# Reading a minibinder's interface with isopentenyl-diphosphate Delta-isomerase

The binder covers a largely hydrophobic patch on isopentenyl-diphosphate Delta-isomerase from Actinomycetes, where the face of a β-sheet lies beside an exposed strand edge. This 69-residue minibinder rests its first helix on the face and pairs its first strand with the edge.

Target sequence: MTRFSVVPSSYVYLRRGRAVLLQLRQNTGYMDGCWAAGAAGHVERGETAVDAAIREVREELGLSLAPASLTPVAVMQRTAGTDDPIEQRVDWFFVCDEWEGEPEILEPRKCAELAWFDLDALPDRLPAYEREALGALRAGAGATLLAHGF

Starting binder sequence: RTITVTLNVTNLPPQVTVDILQELVDIVFGDEELSDEEIERRISELVDEVEKELPDDASVDATVEFEDN

Here is the predicted structure of the unmutated complex.
């Protein structure tokens, strides 16, 4: 019997007041030209979703986060409408209100710009699944488990 | 069907919330086909078990919504 499996990923939104830090994606082959989470990536073998979140923020933004500073916003099972196993995802979304240092673009080939966006004025060019996760954050209802694309 | 679970938490360390979400992923997104009633029962049991171990000033509750496509 073939097991159904999903690709786990972690997304981190740094938050300052009512605004979140987004990055403008370029040259990644996925959602290029969209504003997306300040840092994100696949959960690797041997990592938890929190471990991946911390690693991606360090690698992409140059910041070191404590696990306690990551607040889960949502966990989302997501599909792109195909049967390809790589398109079956479980996305973990975190918000972080406290960090040491200032975010920097450490992967300029893949990130054209960092900018702060008010949660009430998110950019039009934002992936639909991230708009849904940020909607959950804006609502403030607590951590939410969601489905997207089904 | 589509399932949404919202955790309403008070004074919960973020790591405890992550642990609950991991359990919810297994219940809701797992490869075992469960009825809506079984999903609700397992979520209720999970929340009850977590609540038993929380200090007096902490709480968690779950709201489960099912949507037929």
């Amino acid at each position: 019997m073939t097991r159904f499996s999903v690709v786990p990923s972690s997304y981190v939104y740094l938050r300052r007041g009512r605004a979140v830090l987004l990055q403008l994606r370029q040259n990644t082959g996925y959602m290029d030209g969209c504003w997306a989470a300040g840092a994100a990536g696949h959960v690797e073998r041997g990592e938890t979703a929190v471990d991946a979140a911390i690693r991606e923020v360090r690698e992409e933004l140059g910041l070191s986060l404590a696990p306690a500073s990551l607040t889960p916003v949502a966990v989302m099972q997501r599909t792109a409408g195909t049967d390809d196993p790589i398109e079956q995802r479980v996305d973990w979304f975190f918000v972080c209100d406290e960090w040491e240092g200032e975010p920097e673009i450490l992967e300029p080939r893949k990130c054209a710009e960092l900018a702060w966006f008010d949660l009430d004025a998110l950019p039009d060019r934002l992936p639909a699944y991230e708009r849904e996760a940020l909607g959950a954050l804006r609502a403030g209802a607590g951590a939410t488990l969601l489905a997207h694309g089904f | 069907r589509t399932i949404t679970v919202t955790l309403n938490v008070t004074n919960l360390p973020p790591q405890v919330t992550v642990d609950i979400l991991q359990e919810l992923v297994d219940i809701v997104f797992g490869d075992e086909e469960l009825s809506d009633e079984e999903i609700e029962r397992r979520i209720s049991e999970l929340v009850d078990e977590v609540e038993k171990e929380l200090p007096d000033d902490a709480s968690v509750d779950a709201t489960v919504e099912f949507e037929d496509n």

All structures here are predictions, and each verdict on binding is computed from the modelled interface rather than measured. Every variant is made from the best design so far, the incumbent, and compared with it.

## The helix face and the paired strand

Q: Binder Leu12, in a loop, has no steady target contact, while Val25, on the first helix, touches target Val75. What does Leu12Val/Val25Leu do?

A: It is predicted to be beneficial, and both changes enter the incumbent. Leu25 keeps target Val75 and reaches Trp92 and Leu145, while Val12 makes no steady contact. The longer side chain at 25 probably fills the hydrophobic patch better, though neither change is tested alone.

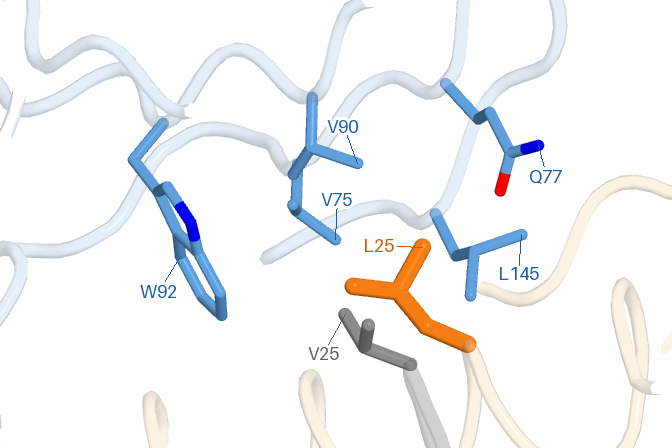
Val25Leu is shown with the old side chain gray, the new one orange, and target Val75, Gln77, Val90, Trp92 and Leu145 blue. Throughout, dashed lines are the polar contacts of just the one model drawn; the description keeps to bonds found in a majority of the models.

Q: Binder Val5 shares a backbone hydrogen bond with target Leu145, and binder Leu25 lies against target Val75, Trp92 and Leu145. How does Val5Ile/Leu25Gln fare?

A: This variant is predicted to be strongly deleterious, and no reliable binding arrangement emerges. Burying glutamine's polar amide among hydrophobic side chains is a plausible cost, but Ile5 may contribute too.

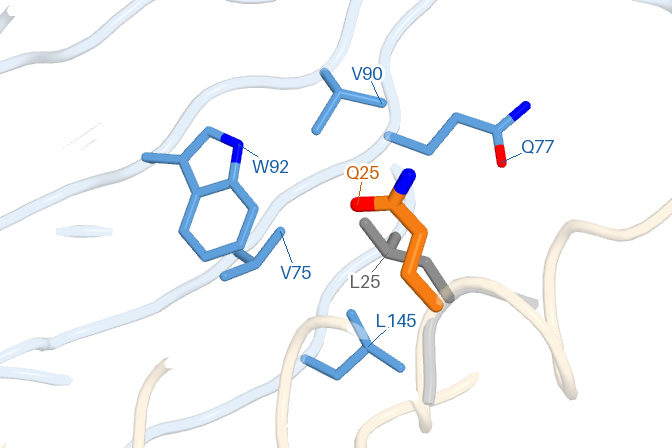
Leu25Gln appears with target Val75, Gln77, Val90, Trp92 and Leu145.

Q: Binder Val5 pairs with the backbone of target Leu145, a residue that the helix's Leu24 only grazes. What about Val5Ile/Leu24Ile?

A: The pair is predicted to be strongly deleterious. Both isoleucines pack against target Leu145 and the backbone bond survives, so the contacts do not explain the result. Isoleucine's β-branching may suit the helix less well than leucine's shape.

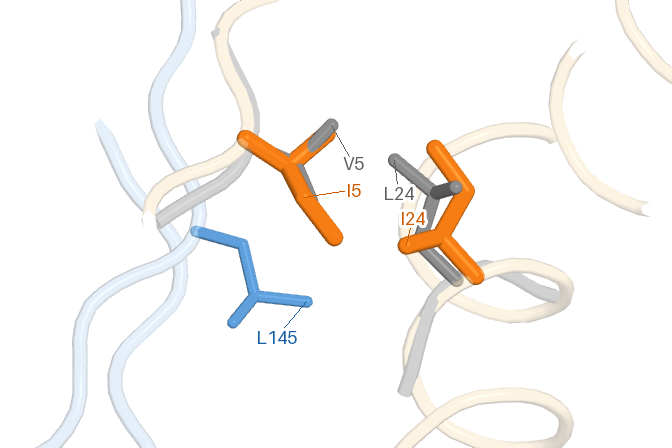
Val5Ile/Leu24Ile is drawn beside target Leu145.

Q: On the binder's strand, Thr6 touches target Ala141 and Gly142; on its helix, Leu21 meets target Val75 and Trp92. What follows from Thr6Phe/Leu21Asn?

A: The result is predicted to be strongly deleterious, with the binder's placement uncertain. Asparagine is probably too short and polar for leucine's hydrophobic seat, and phenylalanine might also crowd the target loop.

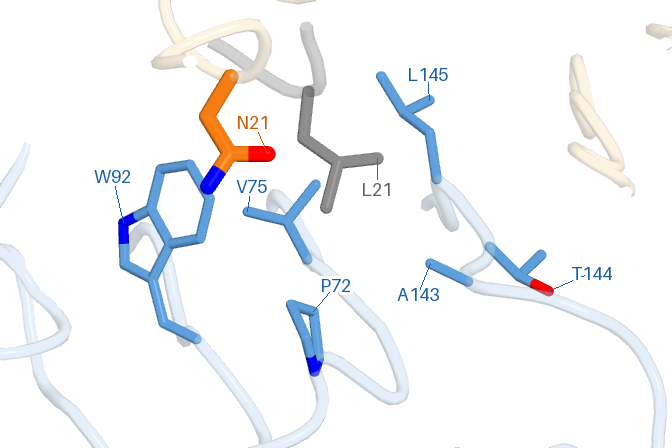
Leu21Asn is overlaid on the incumbent's pose, with target Pro72, Val75, Trp92, Ala143, Thr144 and Leu145.

Q: Binder Leu25 contacts target Val75, Trp92 and Leu145, and Phe29, a helical turn later, covers target Gln77, Leu145 and Ala147. How does Leu25Tyr/Phe29Leu compare?

A: It is predicted to be neutral, so the incumbent stays. Tyr25 packs against target Val75, Gln77 and Val90, while Leu29 only brushes target Gln77 and Leu146. The ring gained at one position may compensate for the ring lost at the other.

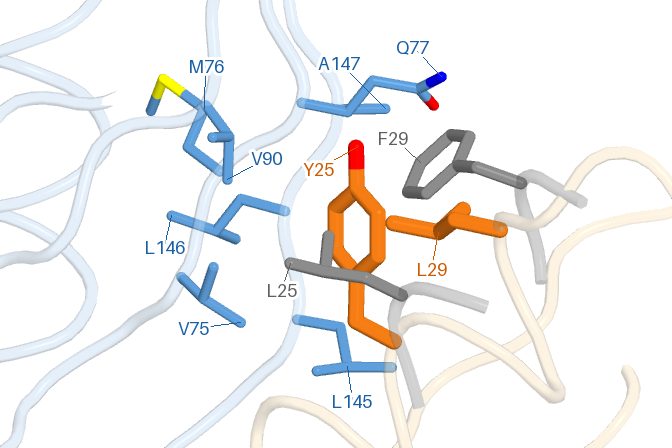
Leu25Tyr/Phe29Leu is shown with target Val75, Met76, Gln77, Val90, Leu145, Leu146 and Ala147.

Q: Binder Leu24 skims target Leu145, while binder Phe29 rests on target Gln77, Leu145 and Ala147. What happens with Leu24Trp/Phe29Leu?

A: Together they are predicted to be strongly deleterious, yielding no convincing complex. Tryptophan may be too bulky at 24, or losing the Phe29 ring may cost more without a tyrosine at 25.

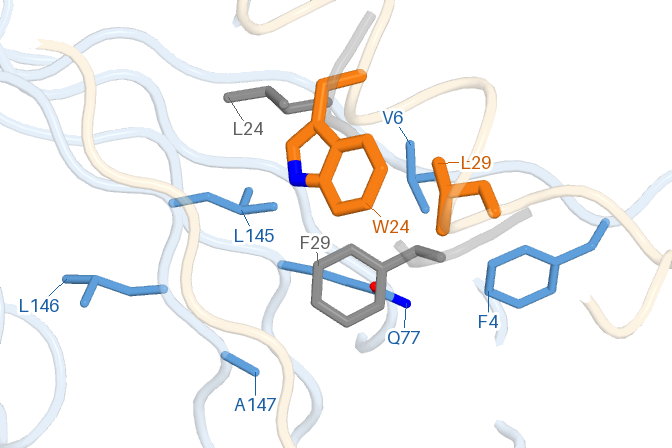
Leu24Trp/Phe29Leu appears with target Phe4, Val6, Gln77, Leu145, Leu146 and Ala147.

## The rim of the patch

Q: Binder Asn8, on the strand, lightly touches target Gly142, and Gln15, early in the helix, just reaches target Thr48 and Val50. What does Asn8Tyr/Gln15Ile bring?

A: It is predicted to be deleterious. Tyr8 packs against target Ala141, but Ile15 finds no steady partner. These peripheral positions may offer too little burial to reward more hydrophobic side chains.

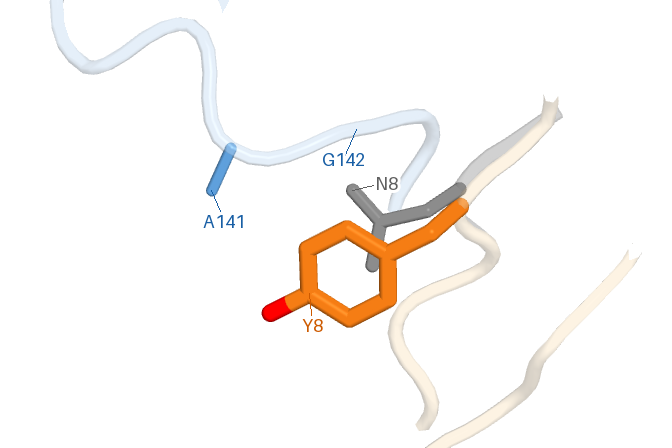
Asn8Tyr is drawn with target Ala141 and Gly142.

Q: Along the binder helix, Gln22 leans on target Trp92 and Val28 on target Leu145. Where does Gln22Leu/Val28Phe lead?

A: The variant is predicted to be strongly deleterious, and the binder cannot be placed reliably. Phenylalanine may overfill valine's space, or position 22 may need a polar tip; the two possibilities remain unresolved.

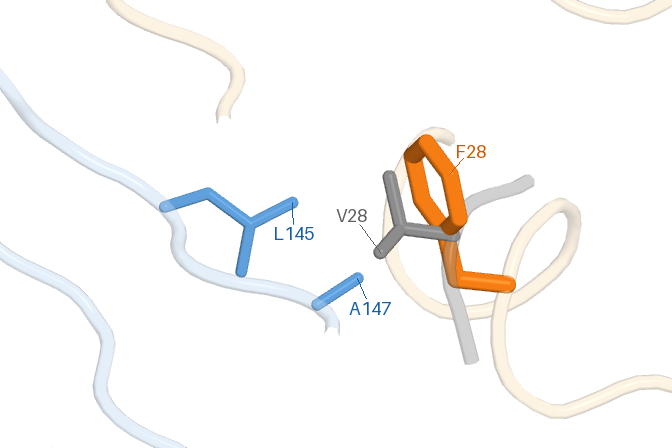
Val28Phe is shown beside target Leu145 and Ala147.

Q: Binder Asn8 grazes target Gly142, and Asp31, in the loop after the first helix, has no steady target contact. What is the effect of Asn8His/Asp31Glu?

A: The pair is predicted to be beneficial and is carried forward. His8 hydrogen-bonds to the backbone of target Ala141, and Glu31 forms a salt bridge with target Arg3. Glutamate's extra methylene probably supplies the reach, although either change could account for the gain.

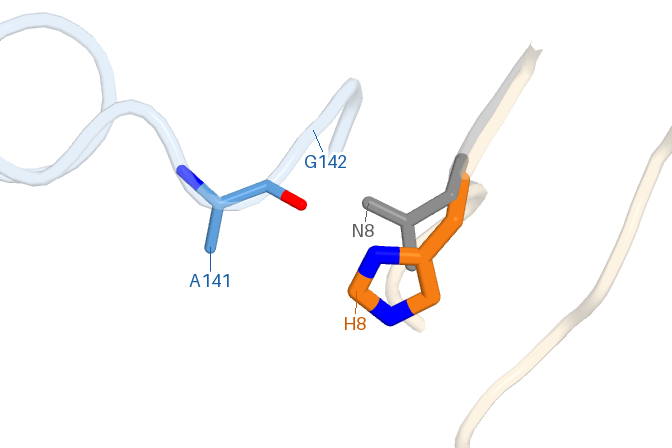
Asn8His appears beside target Ala141 and Gly142.

Q: Binder His8 now bonds to target Ala141, while binder Phe29 still covers target Gln77, Leu145 and Ala147. How does His8Trp/Phe29His turn out?

A: It is predicted to be strongly deleterious. Trp8 packs against target Ala141 and Gly142 without the hydrogen bond. His29 touches and hydrogen-bonds to target Gln77 but gives up Leu145 and Ala147. A polar bond may be poor compensation for that hydrophobic cover, though Trp8 could share the blame.

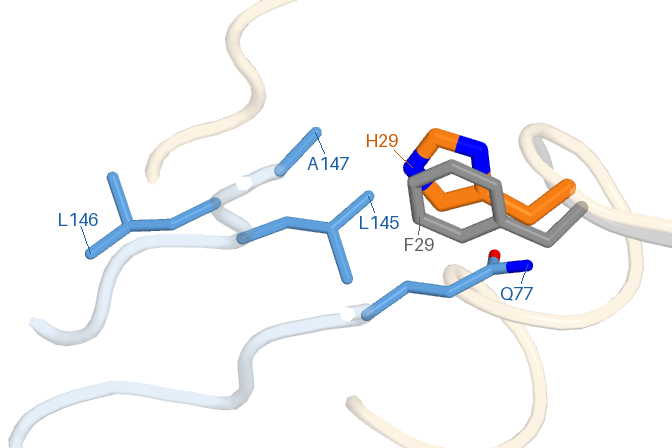
Phe29His is drawn with target Gln77, Leu145, Leu146 and Ala147.

## The first helix and its flanking loop and strand

Q: Binder Val18 nestles among target Val50, Pro72, Trp92 and Phe94, and binder Glu31 pairs with target Arg3. What comes of Val18Leu/Glu31Lys?

A: This combination is predicted to be strongly deleterious, leaving no dependable bound structure. Leucine may not fit valine's niche, and lysine would bring a positive charge toward the target arginine. Either could be responsible.

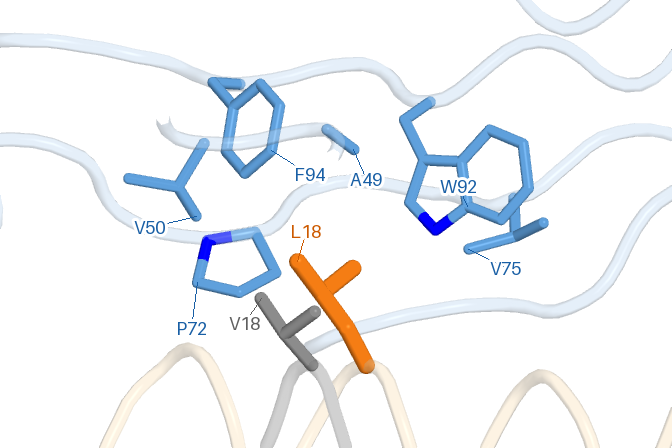
Val18Leu is shown among target Ala49, Val50, Pro72, Val75, Trp92 and Phe94.

Q: With binder Gln15 brushing target Val50 and binder Glu31 bridging to target Arg3, what does Gln15Asp/Glu31Asp do?

A: The effect is predicted to be neutral, and neither change is kept. Asp15 hydrogen-bonds to target Thr48 and packs against Val50, but sits near the like charge of target Asp51. Asp31 loses the salt bridge. Gains and losses may cancel, or each may matter little.

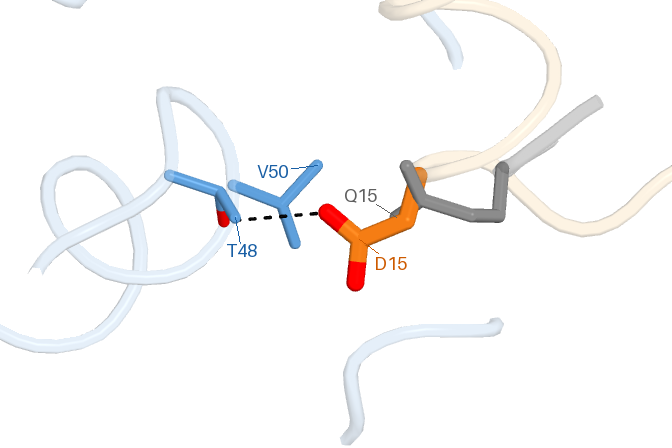
Gln15Asp appears with target Thr48 and Val50.

Q: Binder Leu21 and Leu25 both contact target Val75 and Trp92, with Leu25 also reaching target Val90 and Leu145. What about Leu21Ser/Leu25Val?

A: The variant is predicted to be strongly deleterious, with no trustworthy placement on the target. Shortening both side chains and making one polar probably hollows out the hydrophobic center of the interface.

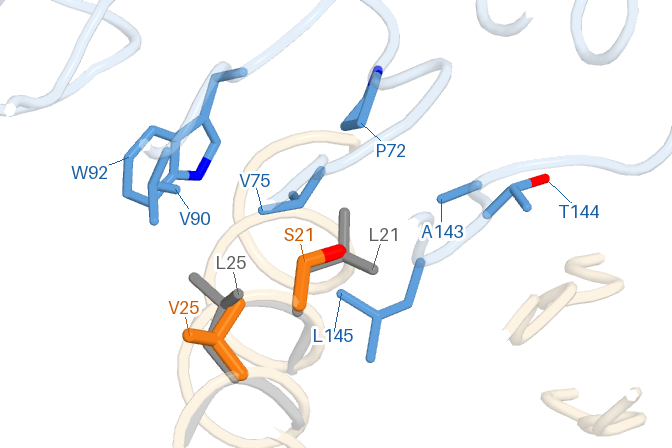
Leu21Ser/Leu25Val is drawn with target Pro72, Val75, Val90, Trp92, Ala143, Thr144 and Leu145.

Q: Binder Leu7 shares a backbone hydrogen bond with target Ala143, and binder Leu21 sits on target Val75 and Trp92. How does Leu7Lys/Leu21Phe fare?

A: These changes are predicted to be strongly deleterious, and the binding geometry is left in doubt. Lysine can make the same backbone bond, but its charge may disturb nearby packing. Phenylalanine, although hydrophobic, may be the wrong shape for position 21.

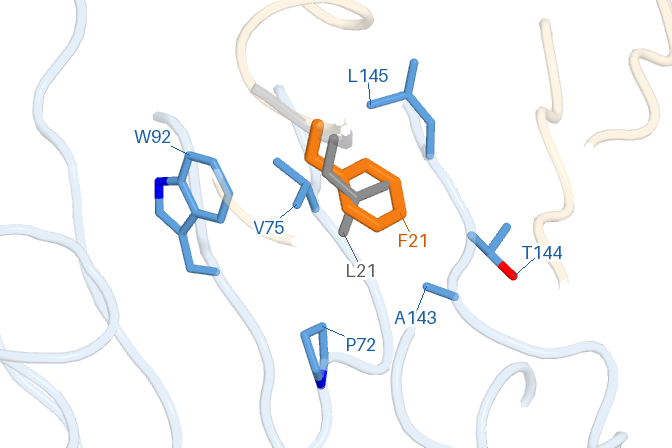
Leu21Phe is shown with target Pro72, Val75, Trp92, Ala143, Thr144 and Leu145.

Q: Binder Leu24 makes glancing contact with target Leu145, and binder Glu31 holds target Arg3. What follows from Leu24Gln/Glu31Phe?

A: It is predicted to be strongly deleterious. Gln24 still grazes target Leu145, Phe31 has no steady partner, and binder Val18 and Val28 lose target Pro72 and Leu145, respectively. The salt bridge also vanishes in the neutral Asp31 variant, so its loss may not be the whole cause. Leu24 might support the binder's own fold.

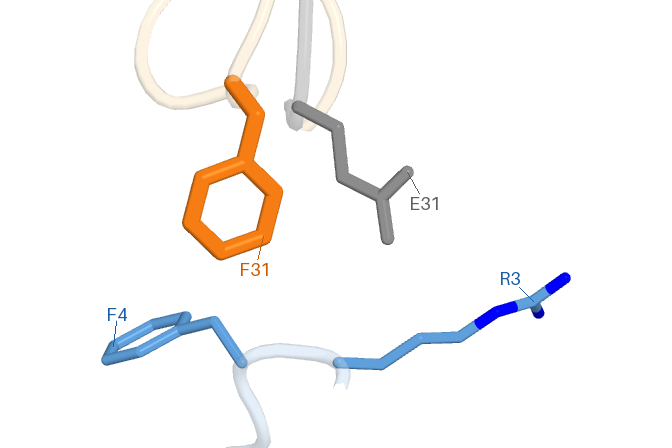
Glu31Phe appears with target Arg3 and Phe4.

## The outer surface and the strand's edge

Q: Neither Arg1, at the binder's amino terminus, nor Glu65, on its second strand, steadily contacts the target. What does Arg1Ser/Glu65Arg do?

A: It is predicted to be beneficial, and both changes join the incumbent. Neither new residue makes a steady target contact, so the interface offers no direct explanation.

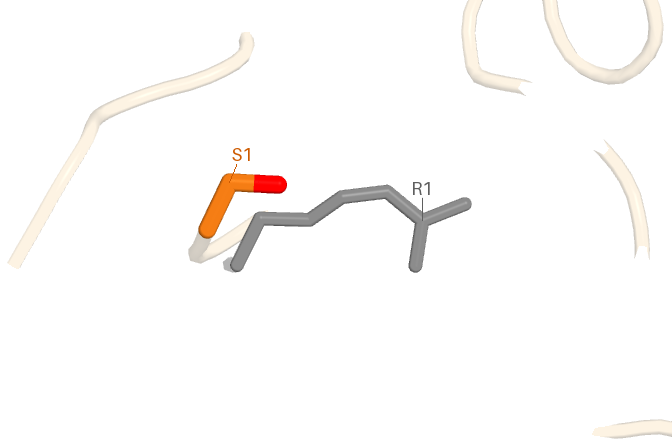
Arg1Ser is shown, with no target residue near enough to draw.

Q: Binder His8 bonds to the backbone of target Ala141, while Glu51, on the binder's second helix, has no steady target partner. How does His8Asn/Glu51Asn compare?

A: This variant is predicted to be neutral, leaving the incumbent in place. Asn8 only skims target Ala141, Asn51 makes no steady contact, and binder Pro14 loses target Ala68. The His8 hydrogen bond therefore seems dispensable here, unless Asn51 offsets its loss.

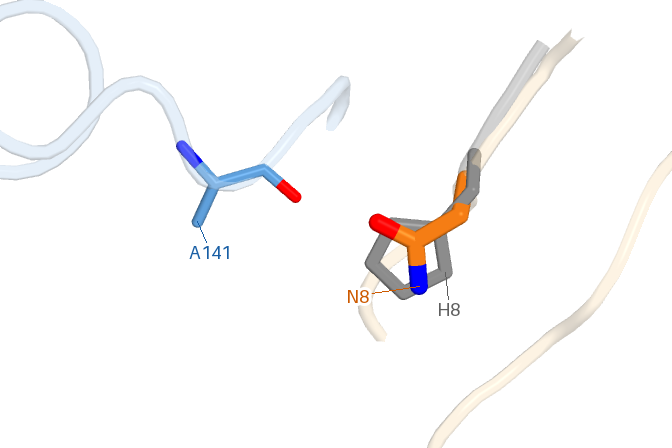
His8Asn is drawn beside target Ala141.

## The whole interface

The overall best design carries Arg1Ser/Asn8His/Leu12Val/Val25Leu/Asp31Glu/Glu65Arg. Together these changes are predicted to be strongly beneficial relative to the start, and the interface is modelled with confidence.

Final binder sequence: STITVTLHVTNVPPQVTVDILQELLDIVFGEEELSDEEIERRISELVDEVEKELPDDASVDATVRFEDN

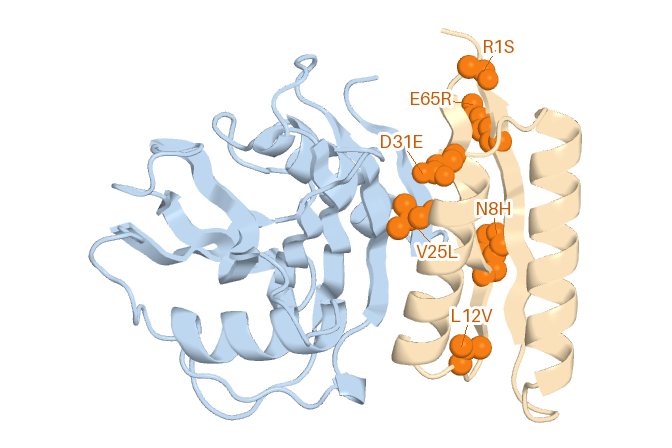
The final complex has the target in pale blue and the binder in pale orange, with side chains that differ from the start as orange spheres.

The predictions favor a paired strand beside a closely fitted hydrophobic helix. Binder Val5 and Leu7 make backbone hydrogen bonds to target Leu145 and Ala143, with a small Thr6 between them bonding to target Thr144. On the helix, they favor compact Val18 against target Trp92 and Phe94, leucines at 21 and 25 over target Val75 and Trp92, and aromatic Phe29 across target Gln77, Leu145 and Ala147. Tyr25 with Leu29 is a comparable alternative. Binder Pro14, Thr17 and Gln22 extend the contact surface.

At the rim, the predictions accept histidine or asparagine at binder position 8 and favor an acidic residue at 31, where glutamate can reach target Arg3. They argue against small polar residues at 21 and 25, extra bulk at 18, 21 and 28, and replacing Val5 or Leu24. Because every variant carries two changes, these preferences for single positions remain inferences.